# Reading a Protein Surface, One Substitution at a Time

How does a small protein hold a surface that is greasy in one place, aromatic in another and positively charged in between? Nonpolar patches call for nonpolar side chains of the right size, while charged groups and exposed backbone call for polar partners. A binder has to meet all of these demands at once.

The target is an AraC family transcriptional regulator from Paenibacillus, one of a family of proteins that typically bind DNA. The binder is a 76-residue minibinder.

Target sequence: MNLDYRERIDKVIAYIEEHSSQPLKLDTLAEISHFSKFHFSRIFTAMVGVTPMAFVNRKRIQHSLVLLTETNKTILEVAGQSGFESVSVFNAHFKRYYGCTPGR

Starting binder sequence: MSLKEFIMKEFGVSEKTAEKAAKNLEKYGLSKEILKEILPDKSPREQLKKYAKVFSKLDDKKARALGKAVDEIEKQ

Structure prediction before any mutation:
């Protein structure tokens, strides 16, 4: 594996970790990597093991746990502040990663 | 007390529900000790906080196993 490719992907990972709660476009991530859009997604997936957007959504779910544990925010607030467009989308991703929804 | 019996008693669910939940937990080596951290609470928001704290401590496989057990308990 090329050390330059690793450095570029690591920069993308750091960007995702800092900005996961905001809208993120695949184009923006590709630009950070200095790969073409076509090559970026394939290289990221090969090196990280999941697609770029799946990785973003995993980070959003991880951030939601922090909000749930450290605040008294509602599920609606947590979903929005984690970067999800709706509680429904949040619940679907949460169930995918943890097997249940945060609701009763 | 078995894990199944603990779940029946502390979460107030049927034997069938408790057995399914226990099977999911036992598959990944989880015991009643993790369930003691998520015992029912009068406040729904405090219950969510308990779940979130426990999920944040576990690796992905164990967290998913716990989540499936919680889902089974809450379906009843």
């Amino acid at each position: 594996m090329n050390l330059d490719y690793r450095e570029r992907i690591d920069k993308v990972i750091a960007y995702i970790e800092e900005h996961s709660s905001q809208p993120l476009k695949l184009d923006t991530l590709a630009e950070i990597s200095h790969f073409s859009k076509f090559h970026f997604s394939r290289i990221f997936t090969a090196m990280v093991g999941v697609t770029p957007m799946a990785f973003v959504n995993r980070k959003r779910i991880q951030h939601s746990l922090v909000l749930l544990t450290e605040t008294n925010k509602t599920i609606l607030e947590v979903a929005g502040q984690s970067g999800f467009e709706s509680v429904s989308v949040f619940n679907a991703h949460f169930k995918r990663y943890y097997g249940c929804t945060p609701g009763r | 007390m078995s894990l199944k019996e603990f779940i029946m008693k502390e979460f107030g669910v049927s034997e069938k529900t408790a057995e399914k939940a226990a099977k999911n937990l036992e598959k990944y080596g989880l015991s009643k000790e993790i369930l003691k951290e998520i015992l029912p609470d009068k406040s729904p928001r405090e219950q969510l906080k308990k779940y979130a704290k426990v999920f944040s401590k576990l690796d992905d496989k164990k967290a998913r196993a716990l989540g499936k057990a919680v889902d089974e308990i809450e379906k009843q």

On the target, L65, L68, I75, F90 and F94 offer nonpolar surface, Y97 and Y98 add aromatic rings, and K95, R96 and R104 bring positive charge. The binder meets them mainly through its helices 4 and 5. Structures and outcomes here are all computed, not measured.

Each trial changes the template, meaning the best design so far. A substitution is carried forward only if it is predicted to improve on that template.

Trial 1. The first substitution is D71M, on helix 5 of the binder. D71 packs against the target's C100, and methionine would replace its negative charge with a longer, nonpolar chain. Does predicted binding to the target drop?

Result: Yes, it is predicted to drop, and by a wide margin. The model no longer places the binder confidently, so M71 has no contacts to read. A likely reason is that an acidic side chain suits this positively charged neighborhood better than a neutral one. D71 stays.

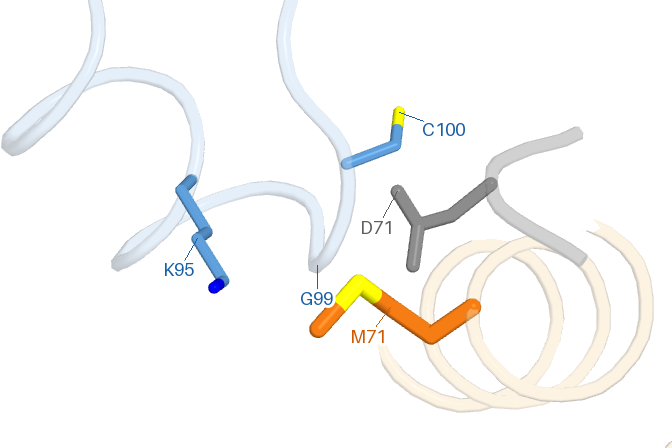
D71M, with the old side chain in gray, the new one in orange and the target's K95, G99 and C100 in blue. Here and below, any dashes link polar atoms that lie close in one sampled model; the description keeps to bonds found in a majority of the models.

Trial 2. The substitution is F55M, on helix 4. F55 packs against the target's L65, F94, Y98 and C100. Methionine is also nonpolar, but flexible and without a ring. How does the variant bind compared with the template?

Result: It is predicted to bind far more weakly. No reliable placement of the complex emerges. Nonpolar character alone seems not to be enough here, and the lost aromatic ring is the likely reason. F55 stays.

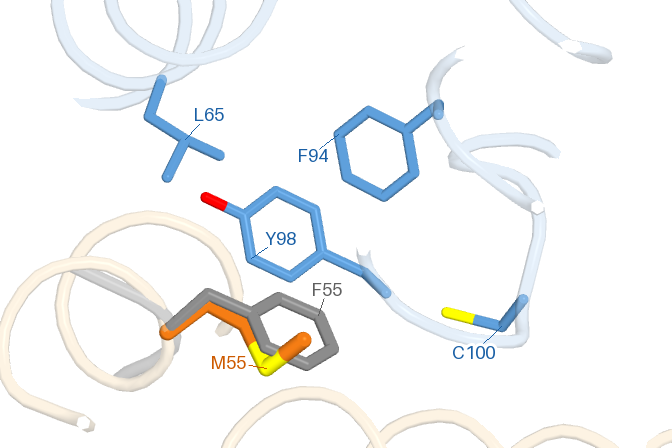
F55M, laid onto the earlier design's pose, with the target's L65, F94, Y98 and C100.

Trial 3. The substitution is D60Y, on helix 5. D60 forms a salt bridge with the target's R58. Tyrosine gives up that charge for a large aromatic ring with a hydroxyl group. Is this likely to be harmful?

Result: No, it is predicted to be strongly beneficial. Y60 packs on the target's Y97 and its side chain hydrogen-bonds to that residue's backbone. Elsewhere, the backbone of the binder's E74 gains a hydrogen bond to R104. The aromatic match probably outweighs the lost salt bridge. D60Y enters the template.

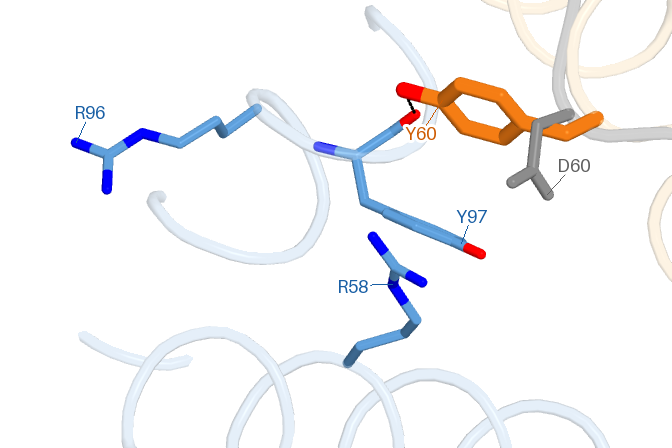
D60Y, with the target's R58, R96 and Y97.

Trial 4. The substitution is K49S, on helix 4. K49 packs on the target's T69 and hydrogen-bonds to N72, and serine is much shorter. Would the complex be more or less stable?

Result: Less stable, by a large predicted margin. S49 only grazes L68, and the backbone hydrogen bond from E74 to R104 also disappears. Serine is probably too short to replace lysine's reach. K49 stays.

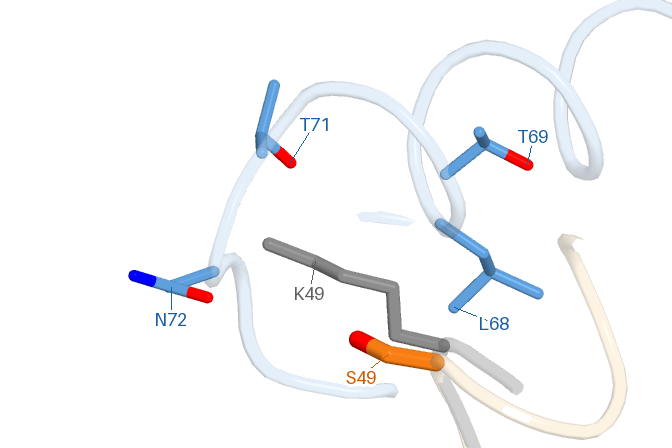
K49S, with the target's L68, T69, T71 and N72.

Trial 5. The substitution is A52V, on helix 4. A52 packs on the target's L68, and valine is nonpolar too, only bulkier. Does predicted binding drop?

Result: Yes, sharply. The model finds no dependable arrangement for the pair. Since both residues are nonpolar, the added bulk is the likelier problem. A52 stays.

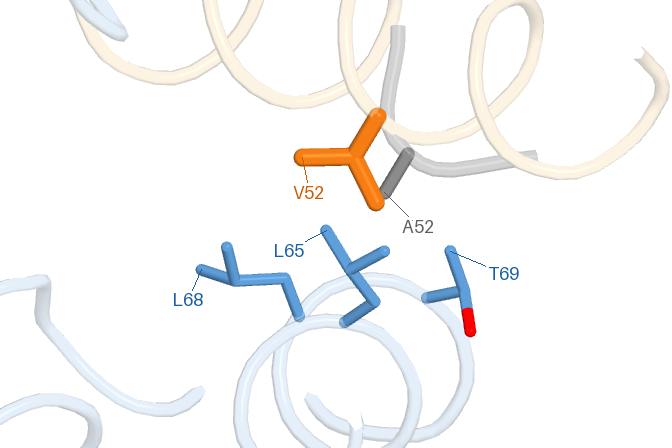
A52V, with the target's L65, L68 and T69.

Trial 6. The substitution is R64E, on helix 5, which reverses a charge. In this template R64 makes only light contact with the target's R96, Y97, Y98 and G99. How does the variant compare?

Result: It is predicted to bind far more weakly, with no trustworthy pose. Glutamate might be expected to welcome a nearby arginine, so simple charge attraction does not explain the loss. Arginine's longer side chain may matter more. R64 stays.

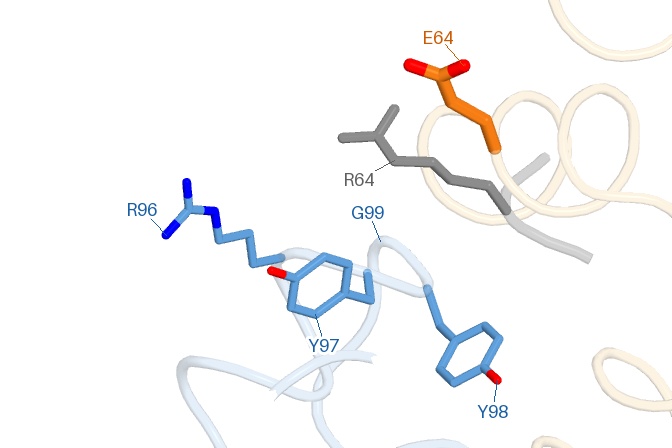
R64E, with the target's R96, Y97, Y98 and G99.

Trial 7. The substitution is G67A, on helix 5, which adds a single methyl group. G67 sits lightly against the target's Y98, G99 and C100. Is the change likely to be harmful?

Result: Yes, it is predicted to be severely harmful, and the binder can no longer be placed with confidence. There may be no room here for even a small side chain. G67 stays.

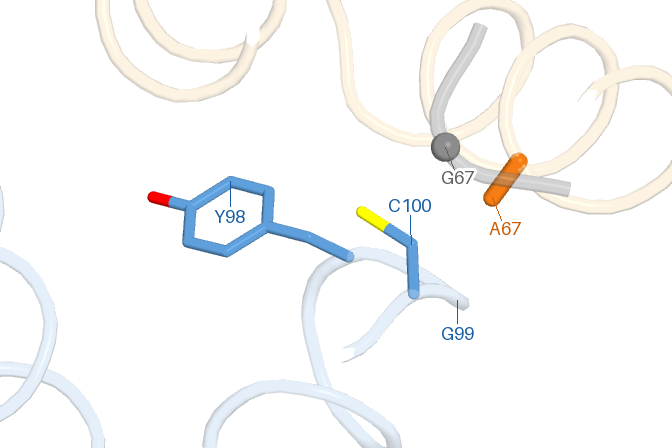
G67A, with the target's Y98, G99 and C100.

Trial 8. The substitution is E46S, on helix 4. E46 just brushes the target's N72, and serine removes its charge and most of its length. Would the complex be more or less stable?

Result: About equally stable, according to the prediction. S46 has no steady contact with the target, and the backbone hydrogen bond from E74 to R104 is lost. E46 probably contributed little to begin with. The substitution is not carried forward.

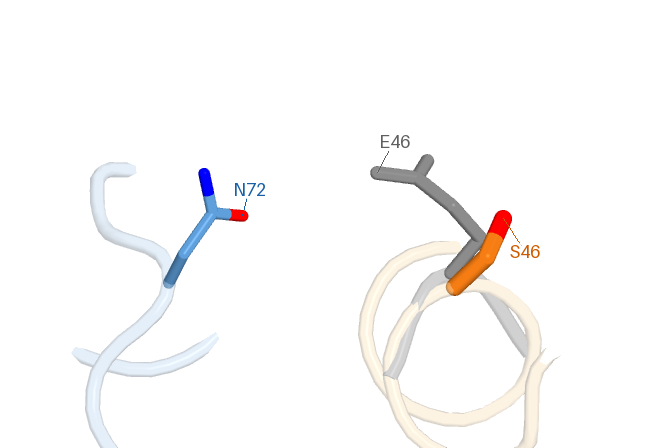
E46S, with the target's N72.

Trial 9. The substitution is E74Q, near the end of helix 5. The backbone of E74 hydrogen-bonds to the target's R104. Glutamine is about the same size as glutamate but uncharged. Does predicted binding drop?

Result: No, it climbs, by a plain margin. Q74 itself merely skims T101, and the bond to R104 is gone. Helix 4 shifts its contacts: P44 and Q47 now pack on P102 and R45 on I75, while R45 loses N72 and K49 loses both T69 and N72. The new packing may account for the gain, though the contacts do not settle it. E74Q joins D60Y in the template.

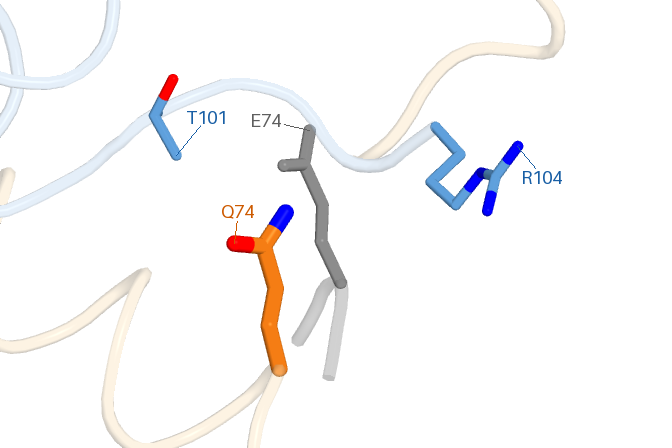
E74Q, with the target's T101 and R104.

Trial 10. The substitution is F55Y, on helix 4. F55 now packs on the target's F94, Y98 and C100. Tyrosine keeps the ring and adds a hydroxyl group. How does the variant compare with the template?

Result: It is predicted to bind far more weakly, again without a confident pose. With the ring retained, the added polar group is the likely fault. F55 stays.

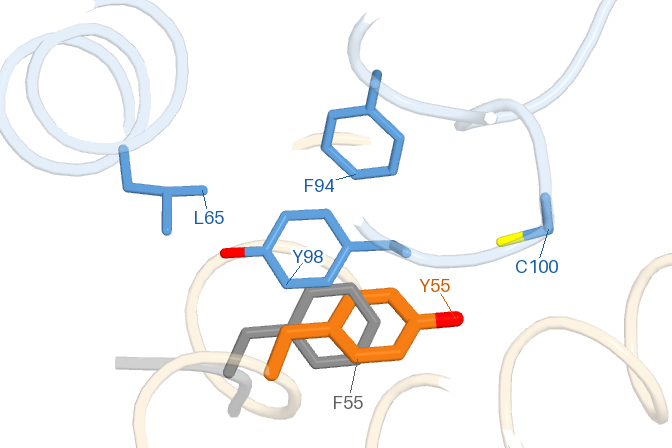
F55Y, with the target's L65, F94, Y98 and C100.

Trial 11. The substitution is S56Y, on helix 4. Little S56 lies at the edge of the target's L65, and tyrosine is far larger. Is the change likely to be harmful?

Result: Yes, it is predicted to be harmful, though not drastically. Y56 gains only faint contact with L65 and V66, while Y60 loses its packing on Y98. The bulky ring seems to cost more than it brings. S56 stays.

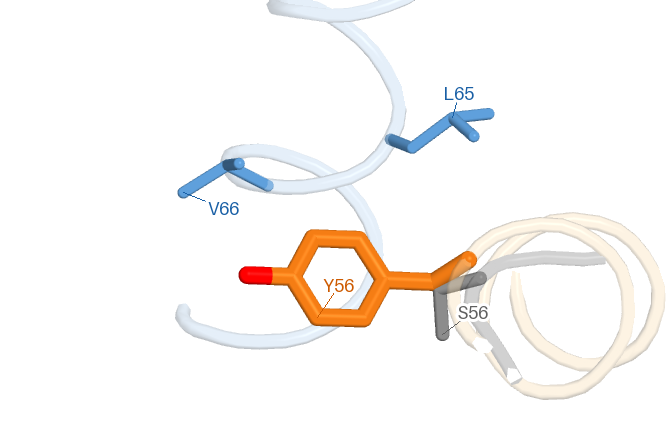
S56Y, with the target's L65 and V66.

Trial 12. The substitution is P44T, on helix 4. P44 packs on the target's P102, and threonine is similar in size but more polar. Would the complex be more or less stable?

Result: Less stable, by a plain predicted margin. Yet T44 packs on both I75 and P102, one residue more than before, so the contacts do not explain the loss. P44 stays.

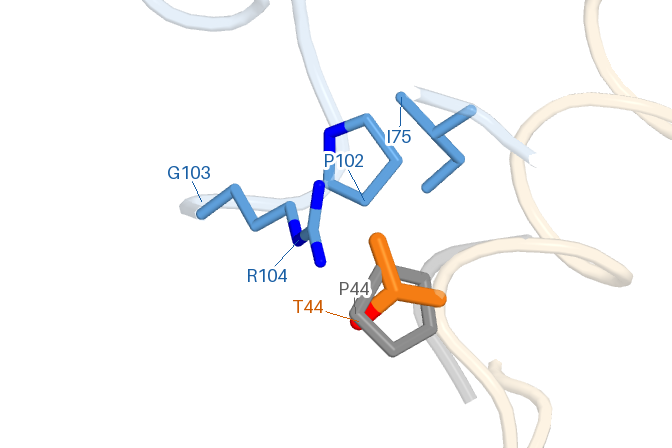
P44T, with the target's I75, P102, G103 and R104.

Trial 13. The substitution is G67T, on helix 5, at the glycine lying close to the target's Y98, G99 and C100. Threonine is larger than alanine and carries a hydroxyl group. Does predicted binding drop?

Result: Yes, very far, and the pose cannot be trusted. As with alanine, the likely reason is that a side chain has no space here. G67 stays.

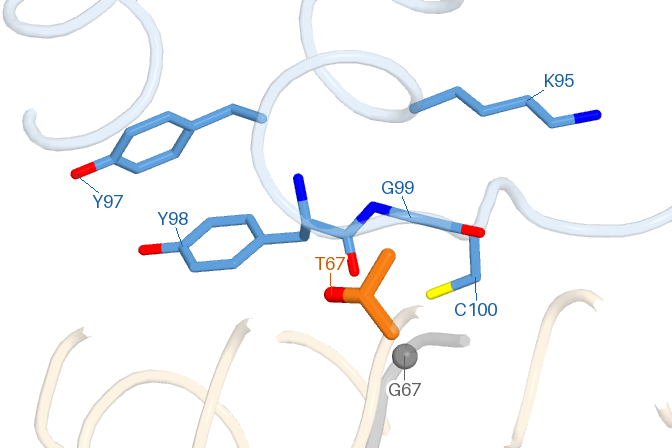
G67T, laid onto the earlier design's pose, with the target's K95, Y97, Y98, G99 and C100.

Trial 14. The substitution is L48T, on helix 4. L48 packs on the target's L68, I75, F90, F94 and P102, and threonine is smaller and more polar. How does the variant compare?

Result: It is predicted to bind about as well as the template. T48 keeps L68 and P102 and adds a side-chain hydrogen bond to the backbone of P102. R45 and K49 regain N72, and K49 regains T69, but P44 and Q47 lose P102 and R45 loses I75. The new polar contacts may offset the lost nonpolar ones. L48 remains in the template.

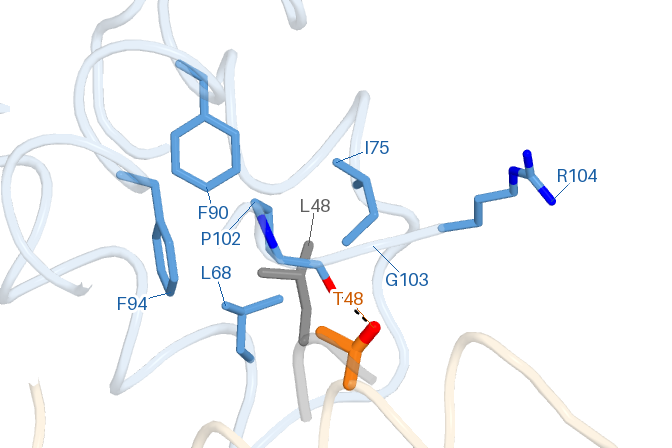
L48T, with the target's L68, I75, F90, F94, P102, G103 and R104.

Trial 15. The substitution is R64M, on helix 5. In the current template, the side chain of R64 hydrogen-bonds to the backbone of the target's R96 and Y97. Methionine is long but uncharged. Is the change likely to be harmful?

Result: Yes, it is predicted to be very harmful. M64 packs on Y97 and Y98 but cannot replace the hydrogen bonds, which is the likely reason. On helix 4, R45 and K49 pick up N72, while P44 loses P102 and R45 loses L68 and I75. R64 stays.

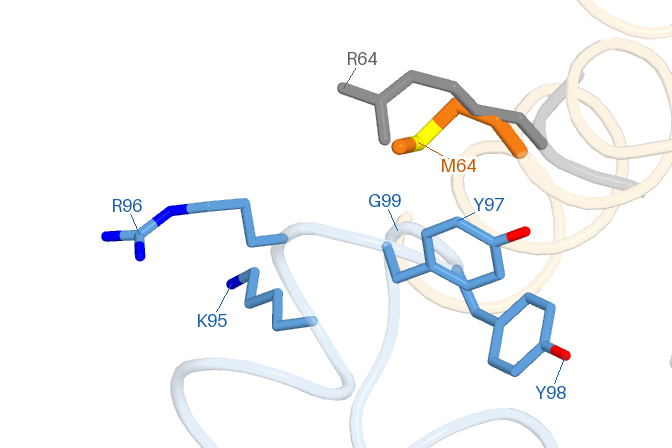
R64M, with the target's K95, R96, Y97, Y98 and G99.

Trial 16. The substitution is F55Q, on helix 4, which trades the ring packed on the target's F94, Y98 and C100 for a polar amide. Would the complex be more or less stable?

Result: Much less stable, by prediction, with no clear binding arrangement. A polar chain without a ring is probably a poor partner for this largely nonpolar surface. F55 stays.

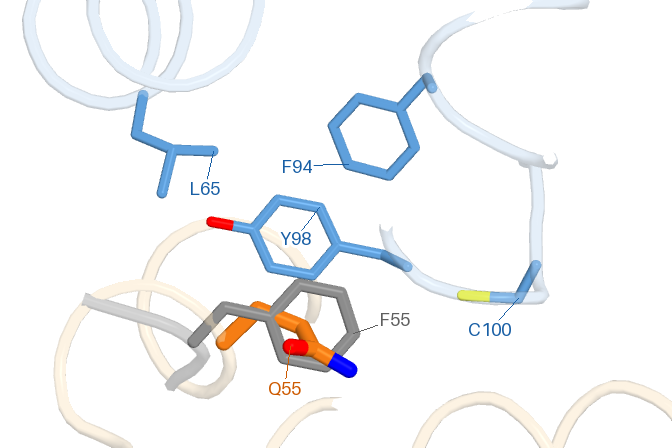
F55Q, laid onto the earlier design's pose, with the target's L65, F94, Y98 and C100.

Trial 17. The substitution is Q47N, on helix 4. Q47 packs on the target's P102, and asparagine has the same amide on a shorter chain. Does predicted binding drop?

Result: No, it holds about steady. N47 still packs on P102 and adds a side-chain hydrogen bond to its backbone. The shared amide chemistry probably makes the two interchangeable. Q47 remains in the template.

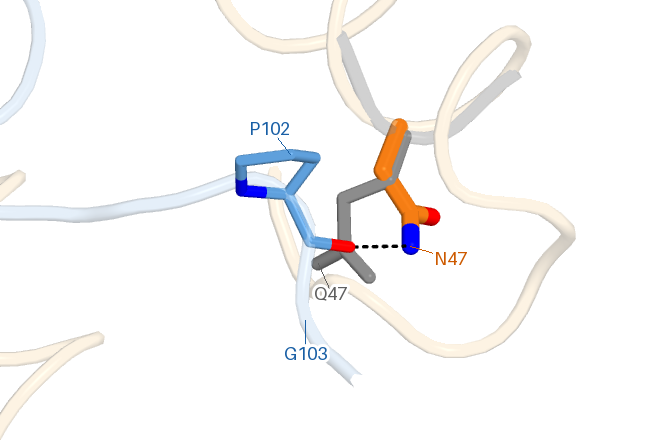
Q47N, with the target's P102 and G103.

Trial 18. The substitution is R64E once more, now in a template that also carries E74Q. Here R64 hydrogen-bonds to the backbone of the target's R96 and Y97. How does the variant compare?

Result: It is predicted to bind far more weakly. E64 makes only slight contact with Y97 and Y98, and P44, R45 and Q47 lose their packing on P102, I75 and P102 respectively. The missing arginine hydrogen bonds are the likely reason. R64 stays.

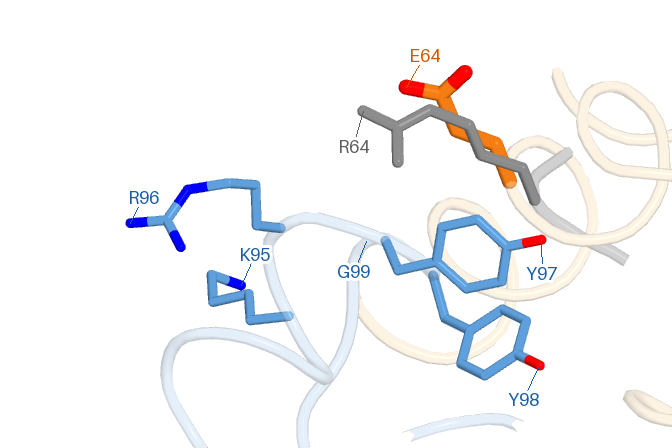
R64E in the later template, with the target's K95, R96, Y97, Y98 and G99.

The overall best is the starting design with D60Y/E74Q, predicted to bind far better than the start.

Final binder sequence: MSLKEFIMKEFGVSEKTAEKAAKNLEKYGLSKEILKEILPDKSPREQLKKYAKVFSKLDYKKARALGKAVDEIQKQ

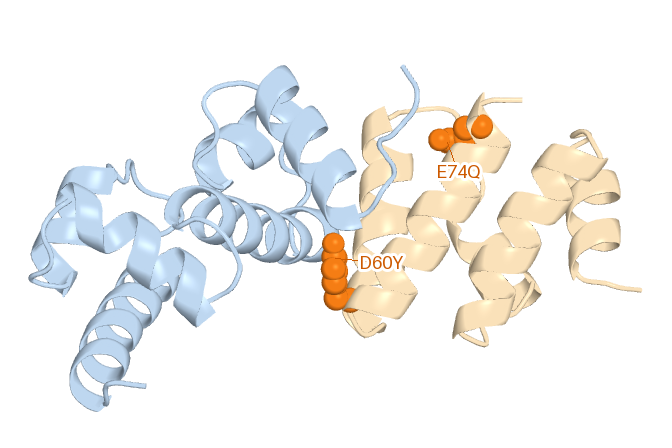
The whole final complex, with the target in pale blue, the binder in pale orange and the side chains that differ from the start as orange spheres.

What does this target want from a binder? The predictions favor a phenylalanine at 55, facing F94, Y98 and C100: methionine, tyrosine and glutamine all fail there, so both the ring and its nonpolar character seem to matter. They favor arginine at 64, whose hydrogen bonds to the backbone of R96 and Y97 neither glutamate nor methionine replaces. They favor tyrosine at 60, against Y97 and Y98.

Where the chains run close, small is favored: glycine at 67, alanine at 52 and serine at 56. An acid at 71 also looks valuable, and in the final model D71 forms a salt bridge with K95, though only methionine was tried in its place. Lysine at 49 is favored over serine, but its contacts fade in the final model, so its role is less certain. Proline at 44 and glutamine at 74 are preferred for reasons the contacts leave open.

Positions 46, 47 and 48 are more forgiving, each tolerating the one change tried. What the predictions advise against is bulk at 52, 56 or 67, a polar group at 55, and the loss of arginine at 64.